Antibody Fv mutants against an Amphi-Trp domain-containing protein

Target, an Amphi-Trp domain-containing protein from Desulfovibrionales (possibly a single domain): MSDKKKIIEVEETRLAYMAGMLLKEVAEGLSRRQFEFKTEDGPVTVTVPKDVELEYSVEQKEKDGGTKTKLEIEISWKS

Starting Fv, with heavy (HC) and light (LC) chains each numbered sequentially: VH: QVQLVQSGAEVKKPGASVKVSCKASGYFFWLYDIHWVRQAPGQGLEWMGYIDIKKGKAKYNEKFRGKATMTSDTSASTAYMELSSLRSDDTAVYYCARTSVTSVALAYWGQGTTVTVSS VL: DIVMTQSPSTLSASVGDRVTITCKASQDVGTYLAWYQQKPGKAPKLLISDASYLESGVPSRFSGSGSGTEFTLTISSLQPDDFATYFCQQSGKYPWTFGQGTKLEIK

Predicted complex (target, then binder):
């Protein structure tokens, strides 16, 4: 049982450099240790602690006559 | 690099309308809101509202409700703002702007579009 | 609407001076406060976000502080490129509002 709330989610097929630009902005948020998000009622701030849990993986699967590669980065923490 | 390129200067008569465009490049267009800010000659900055590109839905500063209409065309990566029933006090430079994904400060700005309303 | 009041409205200073500009909000905006620099004929440039975070590419002589209703922008040693108009802006409540601006002039 978990109470999950998605504040922001991106799913898009786009040029790889655009993903790089997004990740640069995410890195700035980690450096500030604060993420600010727009809501209809004003901004919400998520504070990132000094220590976080990081998971990093690259997976490959054979799919539809080819190889699908997935790079996954997960950063999590308790507040 | 993130760019916001706006349409050129406009000269209009009172009562006309004008539609300013803001073409975005270098990022996932629908991920971000496009804000509009005006600056009358010799004056400060005034927030007009934003369009949520993903939802296609605008939020207006109430001062500009009925005056401004904010829309977008995702396939063209372009936001628009139309000003109706123009008056001389609508003469201003109009900017489009965008935040970063982790901030609510306006990090990226278009070059501005000068709208002049004169008889 | 939250009124943002800057002081002074005009500031005359010399290269090398330490300059402080203040911004007062009529209601608590937390740290949702940004500072912008604007030169004639140009779009505003973001200097400081979240009251004190120095944006990438902005010289380290700029700093911001404050929370709630009182904020400051400080330039520790004024350079020729810093003569411009400065605006604070709150994003804590809609509508977002700007201060009236502070014009920093060469003495």
């Amino acid at each position: 049982m978990s109470d999950k709330k998605k504040i922001i989610e991106v799913e898009e097929t786009r040029l790889a450099y655009m993903a790089g630009m997004l990740l640069k902005e995410v890195a700035e948020g980690l450096s500030r240790r604060q993420f600010e998000f727009k809501t209809e009622d004003g901004p919400v701030t998520v504070t990132v602690p000094k220590d976080v849990e990081l998971e990093y993986s690259v997976e490959q699967k054979e799919k539809d006559g080819g190889t699908k590669t997935k790079l996954e980065i997960e950063i999590s923490w308790k507040s | 690099q993130v760019q916001l390129v706006q349409s050129g200067a406009e000269v209009k008569k009172p009562g006309a309308s004008v539609k300013v465009s803001c073409k975005a490049s270098g990022y996932f267009f629908w991920l971000y809101d496009i804000h509009w800010v005006r600056q009358a000659p010799g004056q400060g900055l005034e927030w007009m509202g934003y369009i949520d590109i993903k939802k296609g839905k605008a939020k207006y500063n109430e001062k500009f409700r009925g005056k401004a209409t904010m829309t977008s065309d995702t396939s063209a990566s372009t936001a628009y703002m139309e000003l109706s029933s123009l008056r001389s006090d609508d003469t201003a430079v109009y900017y489009c702007a965008r935040t970063s994904v982790t901030s609510v400060a306006l990090a990226y700005w278009g070059q501005g579009t000068t709208v002049t309303v004169s008889s | 609407d939250i009124v943002m009041t800057q002081s002074p409205s005009t500031l005359s200073a010399s290269v090398g001076d330490r300059v402080t500009i203040t911004c007062k909000a009529s209601q608590d905006v937390g740290t949702y406060l940004a500072w912008y620099q604007q030169k004639p004929g140009k779009a505003p440039k973001l200097l400081i976000s979240d009251a004190s975070y120095l944006e990438s590419g902005v010289p380290s002589r700029f700093s911001g502080s404050g929370s709630g209703t009182e904020f400051t922008l400080t330039i520790s040693s004024l350079q020729p490129d810093d003569f411009a108009t400065y605006f604070c802006q709150q994003s804590g409540k809609y509508p977002w509002t700007f201060g009236q601006g502070t014009k920093l002039e060469i003495k």

All structures and statements about binding below came from prediction, and none was measured.

1. Model output for HC Y50->R: impaired binding to the target, relative to the starting Fv. The CDR-H2 tyrosine had rested against target K38. The mutant could not be placed on the target with confidence, so its contacts were unknown. A likely cause was that arginine removed an aromatic surface and put a positive charge beside the lysine. The starting Fv remained the working design.

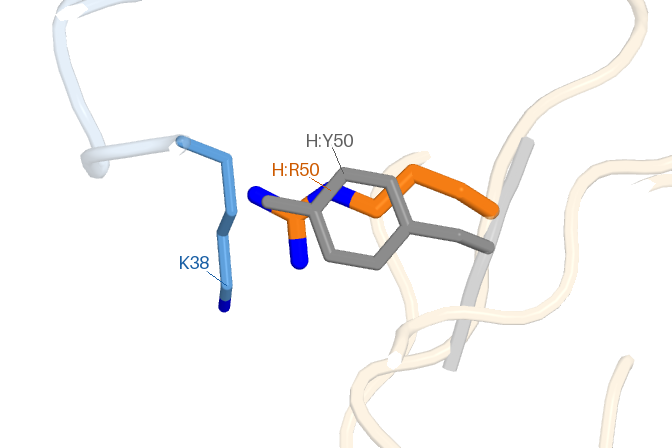
HC Y50->R beside target K38, with the old side chain in gray, the new one in orange and the target in blue. Here and below, any dashes link polar atoms that lie close in one sampled model; some don't hold up in repeat predictions, and the text doesn't count them.

2. HC D52->G with LC Y94->G was predicted to make the Fv bind the target worse. In CDR-H2, D52 had formed a salt bridge with target K38. In CDR-L3, Y94 had hydrogen-bonded to the backbone of target T39 and lain against target E40 and G42. No reliable complex emerged for this mutant. Glycine could supply none of those side-chain interactions and may also have loosened the loops, but the cost could not be divided between the mutations. Neither was kept.

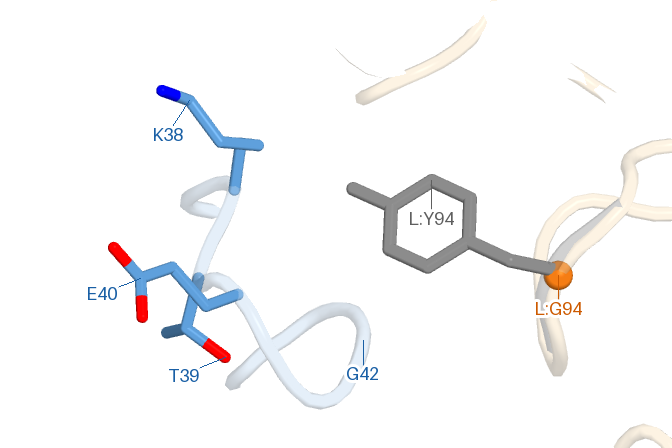
LC Y94->G with target K38, T39, E40 and G42, the mutant superposed on the earlier design's pose.

3. Predicted engagement of the target by the HC K55->S mutant persisted essentially unchanged. Neither lysine nor serine made a lasting target contact from this CDR-H2 position, which probably explained why removing the charge mattered so little. The working design kept the lysine.

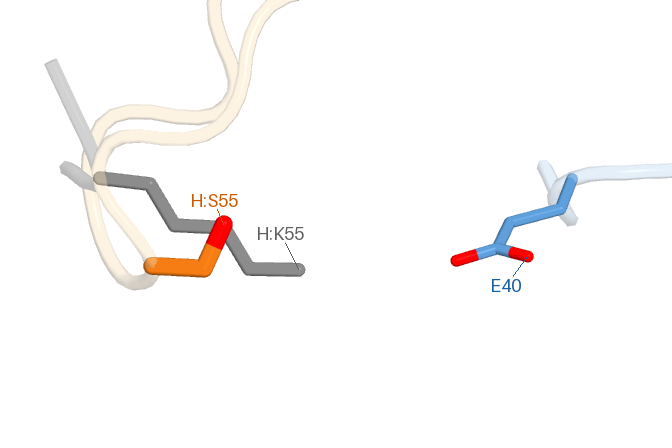
HC K55->S, shown with target E40.

4. Applied together, HC W30->Y and LC D50->S were predicted to be beneficial for binding the target. In CDR-H1, tryptophan had made no consistent contact, whereas tyrosine settled against target E12. In CDR-L2, aspartate had held its negative charge close to target E36, whereas serine hydrogen-bonded to that glutamate. Trading repulsion for a hydrogen bond was a plausible source of the gain, as was the new packing, and neither mutation was tested alone. Both entered the working design.

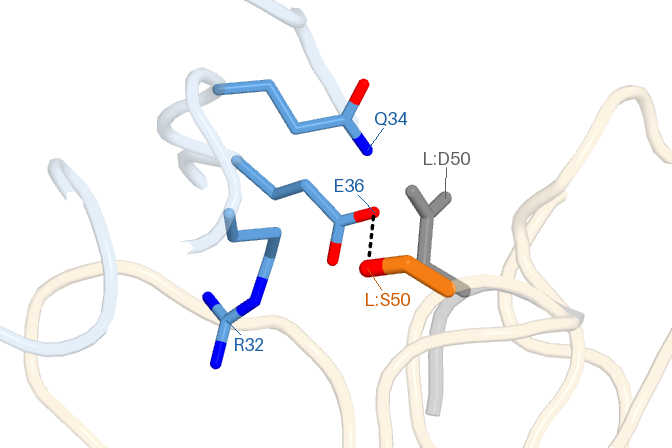
LC D50->S among target R32, Q34 and E36.

5. There was reason to expect that HC K54->H made binding neither stronger nor weaker. The CDR-H2 lysine had donated a hydrogen bond to the backbone of target E9, a residue that histidine only grazed. HC S100 also lost its packing on target E25. The bond to this target loop apparently contributed little, and the mutation was not adopted.

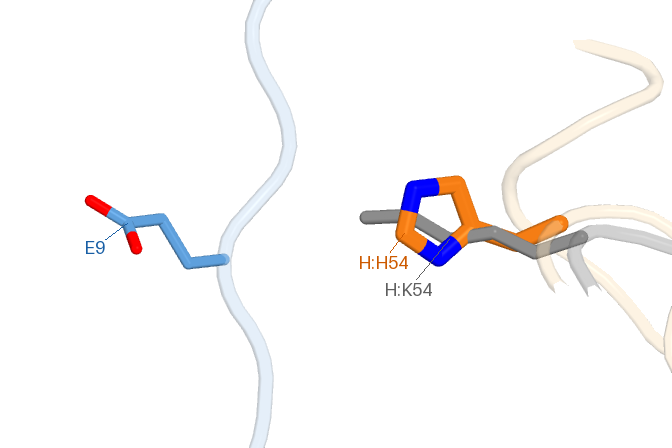
HC K54->H next to target E9.

6. Model output for LC Y32->H with LC S56->H: impaired binding to the target. The CDR-L1 tyrosine had lain across target E36 and P43 and hydrogen-bonded to the side chain and backbone of target T45. Histidine kept the packing and added a bond to E36, but no longer bonded to T45. In CDR-L2, S56 had just brushed target E28, and its replacement found no stable partner. Elsewhere, HC F28 came away from target L22, while HC S100 lost its packing and HC T102 its hydrogen bond at target E25. The shorter reach of LC H32 was a reasonable suspect, though the pairing left this open. Both mutations were dropped.

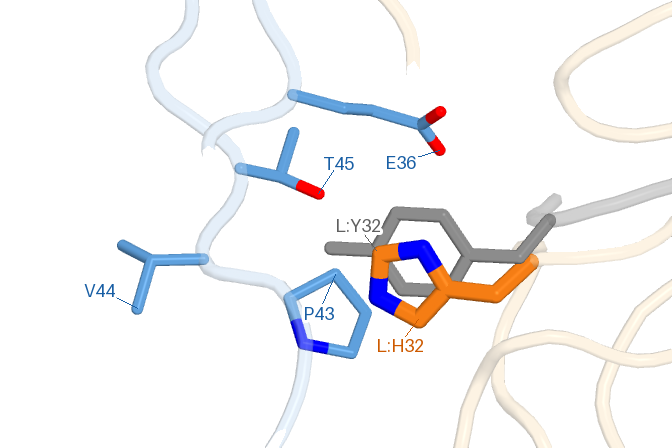
LC Y32->H with target E36, P43, V44 and T45.

7. Modelled engagement of the target by the HC T102->Y mutant intensified. This CDR-H3 threonine had packed against target G29 and F35 and hydrogen-bonded to target R32 and the backbone of target E25. Tyrosine gave up those bonds but spread over target E25, E28, G29, R32 and F35, keeping the backbone-to-backbone bond with target E36. HC V101 also gained contact with target V26, and HC S103 a hydrogen bond to target E36. The broad ring seemed to fill the junction of the target's helix and strand better than threonine had. The mutation was carried forward.

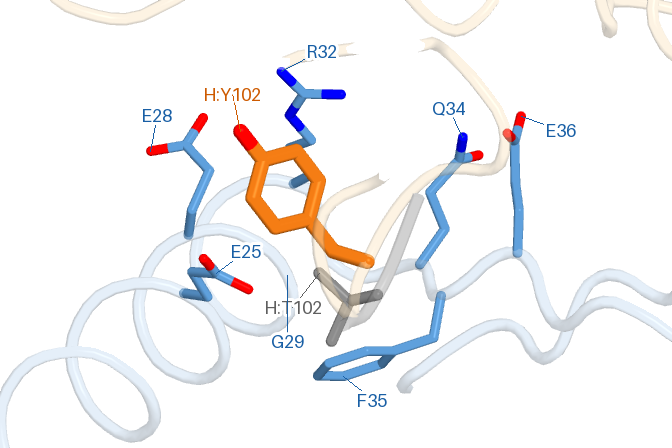
HC T102->Y with target E25, E28, G29, R32, F35 and E36.

8. HC Y32->L with HC Y102->H was predicted to make the Fv bind the target worse. In CDR-H1, Y32 had both packed against and hydrogen-bonded to target E25, but leucine held no lasting contact. HC H102 retained the contacts of the tyrosine it replaced and added a hydrogen bond to target E28. HC Y108 picked up packing and a hydrogen bond at target E25, while HC S103 released target E36 and LC Y94 left target D41 and G42. The contacts pointed more toward position 32, but a cost from the smaller ring at 102 could not be excluded. The working design kept both tyrosines.

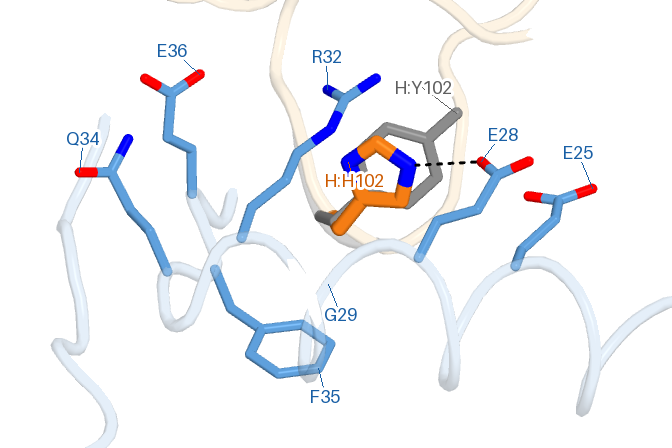
HC Y102->H with target E25, E28, G29, R32, F35 and E36.

9. Applied to the working design, HC F28->W with LC S49->Y was predicted to be about neutral for binding. In CDR-H1, phenylalanine had only skimmed target M18, whereas tryptophan leaned on target R14 and L22. The LC framework serine had hydrogen-bonded to target R32, and tyrosine did the same while also bonding to and packing against target E28. Target R32 gained a bond to the LC L54 backbone but lost its packing with HC Y102 and its salt bridge with LC E55. HC K54 also came near the like charge of target K38. Gains and losses may have cancelled, and neither mutation was retained.

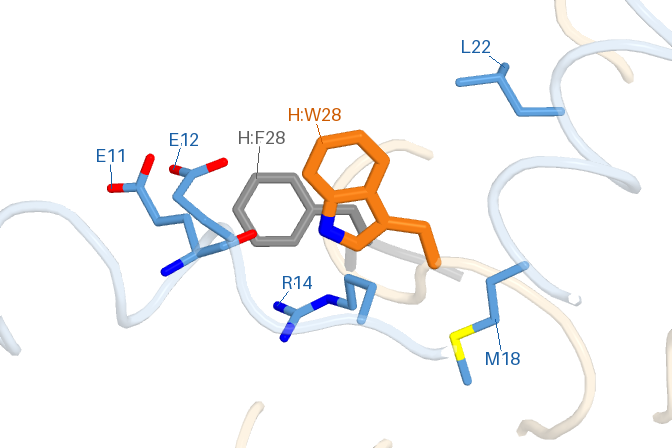
HC F28->W with target E11, E12, R14, M18 and L22.

10. There was reason to expect that HC Y27->V left binding about as strong as before. Either side chain at this CDR-H1 position made only glancing contact with target M18, so the ring probably added little to the interface. HC Y32 lost its packing against target E25 without evident cost. The working design stayed as it was.

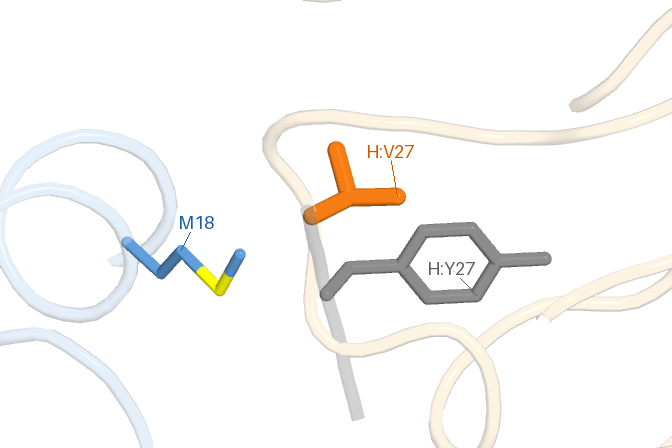
HC Y27->V near target M18.

11. Model output for HC V101->K: essentially unaltered binding to the target. The CDR-H3 valine had sat against target L22, E25 and V26, with its backbone hydrogen-bonded to E25. Lysine kept only the L22 contact and the backbone bond. HC Y102 also lost contact with target G29 and F35, and HC S103 its bond to target E36. Lysine's aliphatic stem may have partly stood in for valine, but the contacts did not explain why these losses were tolerated. Valine was retained.

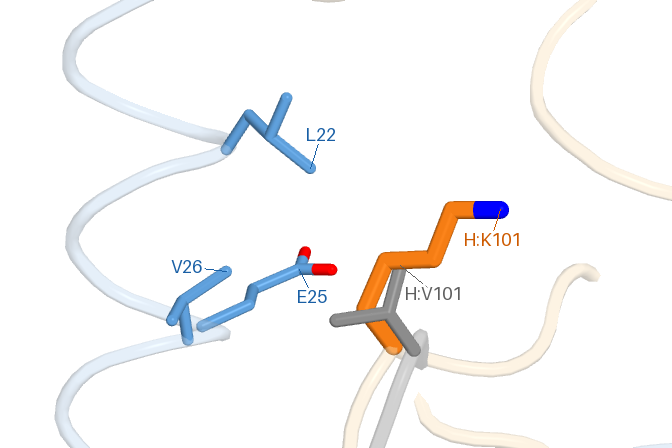
HC V101->K with target L22, E25 and V26.

12. LC T31->H was predicted to make the Fv bind the target no differently. The CDR-L1 threonine had scarcely reached target E36. Histidine hydrogen-bonded to target E36 and T45 and packed against the latter. These added contacts brought no clear benefit, perhaps because the polar groups had to give up bonds to water to make them. The mutation was set aside.

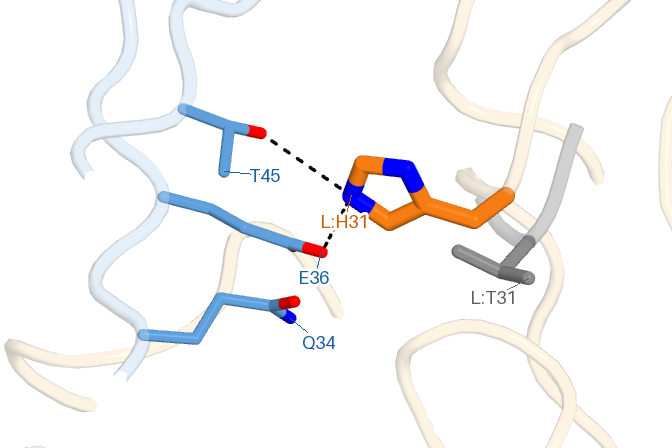
LC T31->H with target Q34, E36 and T45.

13. Predicted engagement of the target by the HC V104->K mutant waned sharply. The CDR-H3 valine had nestled against target E36 and P43, with its backbone hydrogen-bonded to E36. Lysine kept only the packing on E36. HC V101 shifted from helix toward strand, losing its packing on target L22 and its bond to target E25 while gaining contacts with target F35 and E36. HC Y50 left target K38, and HC Y30 gained a bond to target E12. Despite the nearby glutamate, a long cation apparently did not fit this site and displaced the loop. The mutation was discarded.

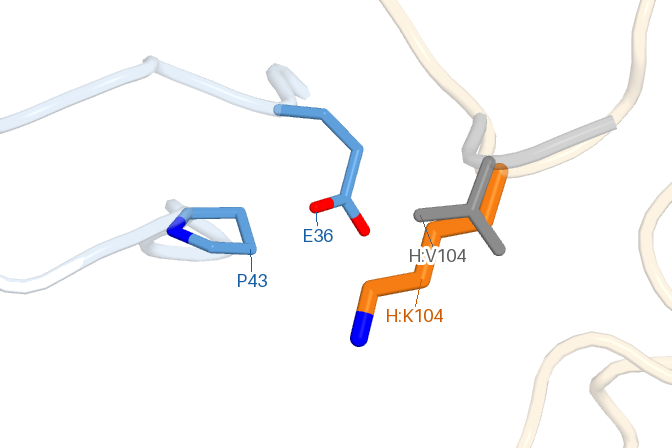
HC V104->K with target E36 and P43, the earlier binder superposed on the mutant's pose.

14. Applied to the working design, HC D33->E was predicted to be detrimental to binding. The CDR-H1 aspartate had formed a salt bridge with target K38, which glutamate kept while adding packing. That lysine gained contacts with HC T99, HC V104 and LC W96, but lost the HC Y50 ring and the HC D52 salt bridge. HC S103 also lost its bond to target E36. The extra methylene probably moved the lysine out of a better arrangement, even with the charge conserved. Aspartate stayed.

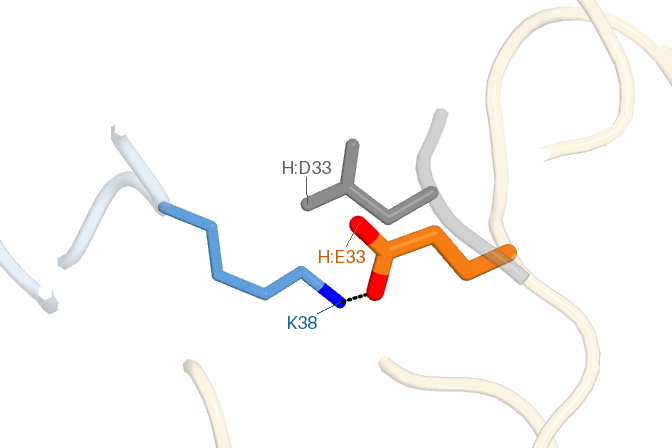
HC D33->E beside target K38.

15. There was reason to expect that HC D33->E with LC Y32->I made binding much weaker. Glutamate again paired with target K38, which again lost HC Y50 and HC D52, and HC V101 came off target L22. In CDR-L1, isoleucine preserved the packing on target E36 and P43 but could not replace tyrosine's hydrogen bonds to target T45. The drop exceeded that for HC D33->E alone, suggesting an added cost from isoleucine, consistent with the loss of the same bonds in mutant 6. Neither mutation was kept.

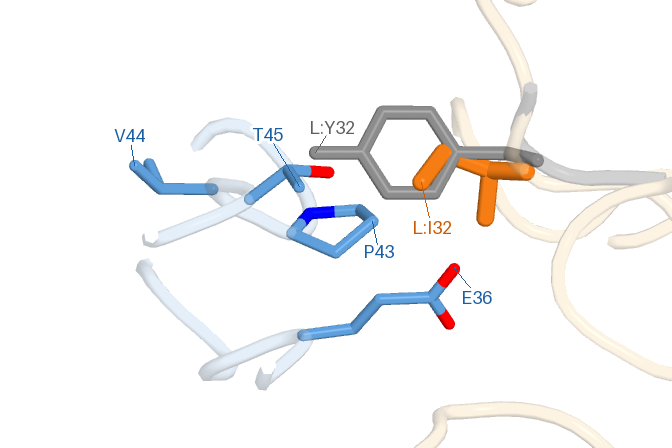
LC Y32->I with target E36, P43, V44 and T45.

16. Model output for HC S100->T: improved binding to the target. Serine and threonine both rested against target E25 from this CDR-H3 position, so the contacts did not account for the gain. The added methyl group may have tightened the fit or steadied the loop. The mutation joined the working design.

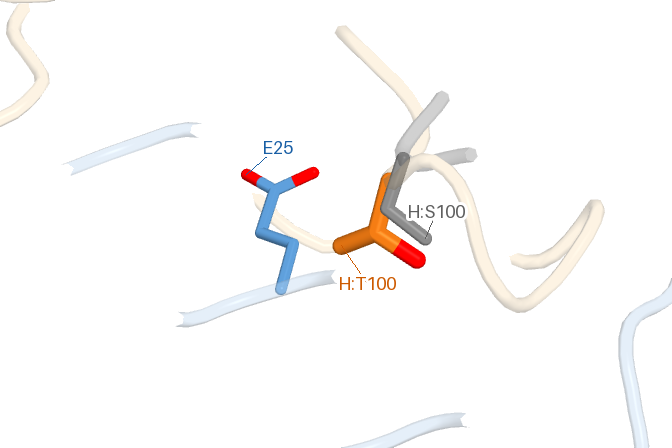
HC S100->T beside target E25.

The best design overall was mutant 16, carrying HC W30->Y, HC S100->T, HC T102->Y and LC D50->S. It was predicted to bind far better than the starting Fv, and its interface was modelled with confidence.

Final sequence: VH: QVQLVQSGAEVKKPGASVKVSCKASGYFFYLYDIHWVRQAPGQGLEWMGYIDIKKGKAKYNEKFRGKATMTSDTSASTAYMELSSLRSDDTAVYYCARTTVYSVALAYWGQGTTVTVSS VL: DIVMTQSPSTLSASVGDRVTITCKASQDVGTYLAWYQQKPGKAPKLLISSASYLESGVPSRFSGSGSGTEFTLTISSLQPDDFATYFCQQSGKYPWTFGQGTKLEIK

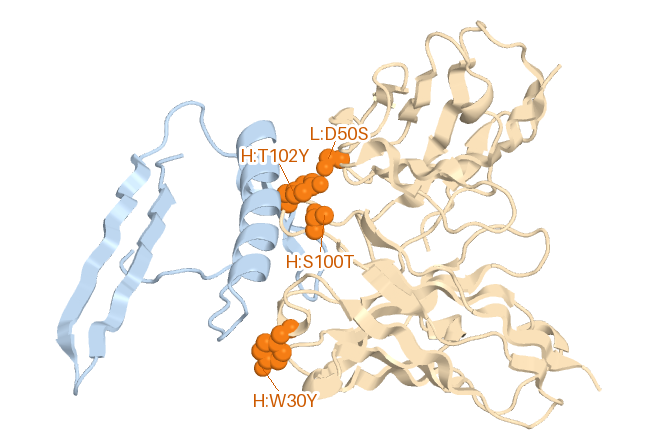
The whole final complex, with the target in pale blue, the Fv in pale orange and the side chains that differ from the start as orange spheres.

Taken together, the predictions favored a CDR-H3 that spanned the target's helix and neighboring strand. That meant threonine at HC 100 against target E25, tyrosine at HC 102 with its backbone bonded to target E36, and compact valine at HC 104 against target E36 and P43. Around target K38, they favored short aspartates at HC 33 and HC 52 alongside the ring of HC Y50. Tyrosines at HC 32, LC 32 and LC 94 combined packing with hydrogen bonds to target E25, T45 and T39, respectively. Tyrosine at HC 30 and a small, neutral hydrogen-bond donor at LC 50 were favored as a pair. The evidence for HC 32, HC 52, LC 32 and LC 94 likewise came from double mutants.

The predictions argued against arginine at HC 50, a longer acid at HC 33, side chains at LC 32 unable to bond to target T45, and especially lysine at HC 104. The substitutions tried at HC 27, 54, 55 and 101, at LC 31, and jointly at HC 28 and LC 49 made little predicted difference, even where they added contacts.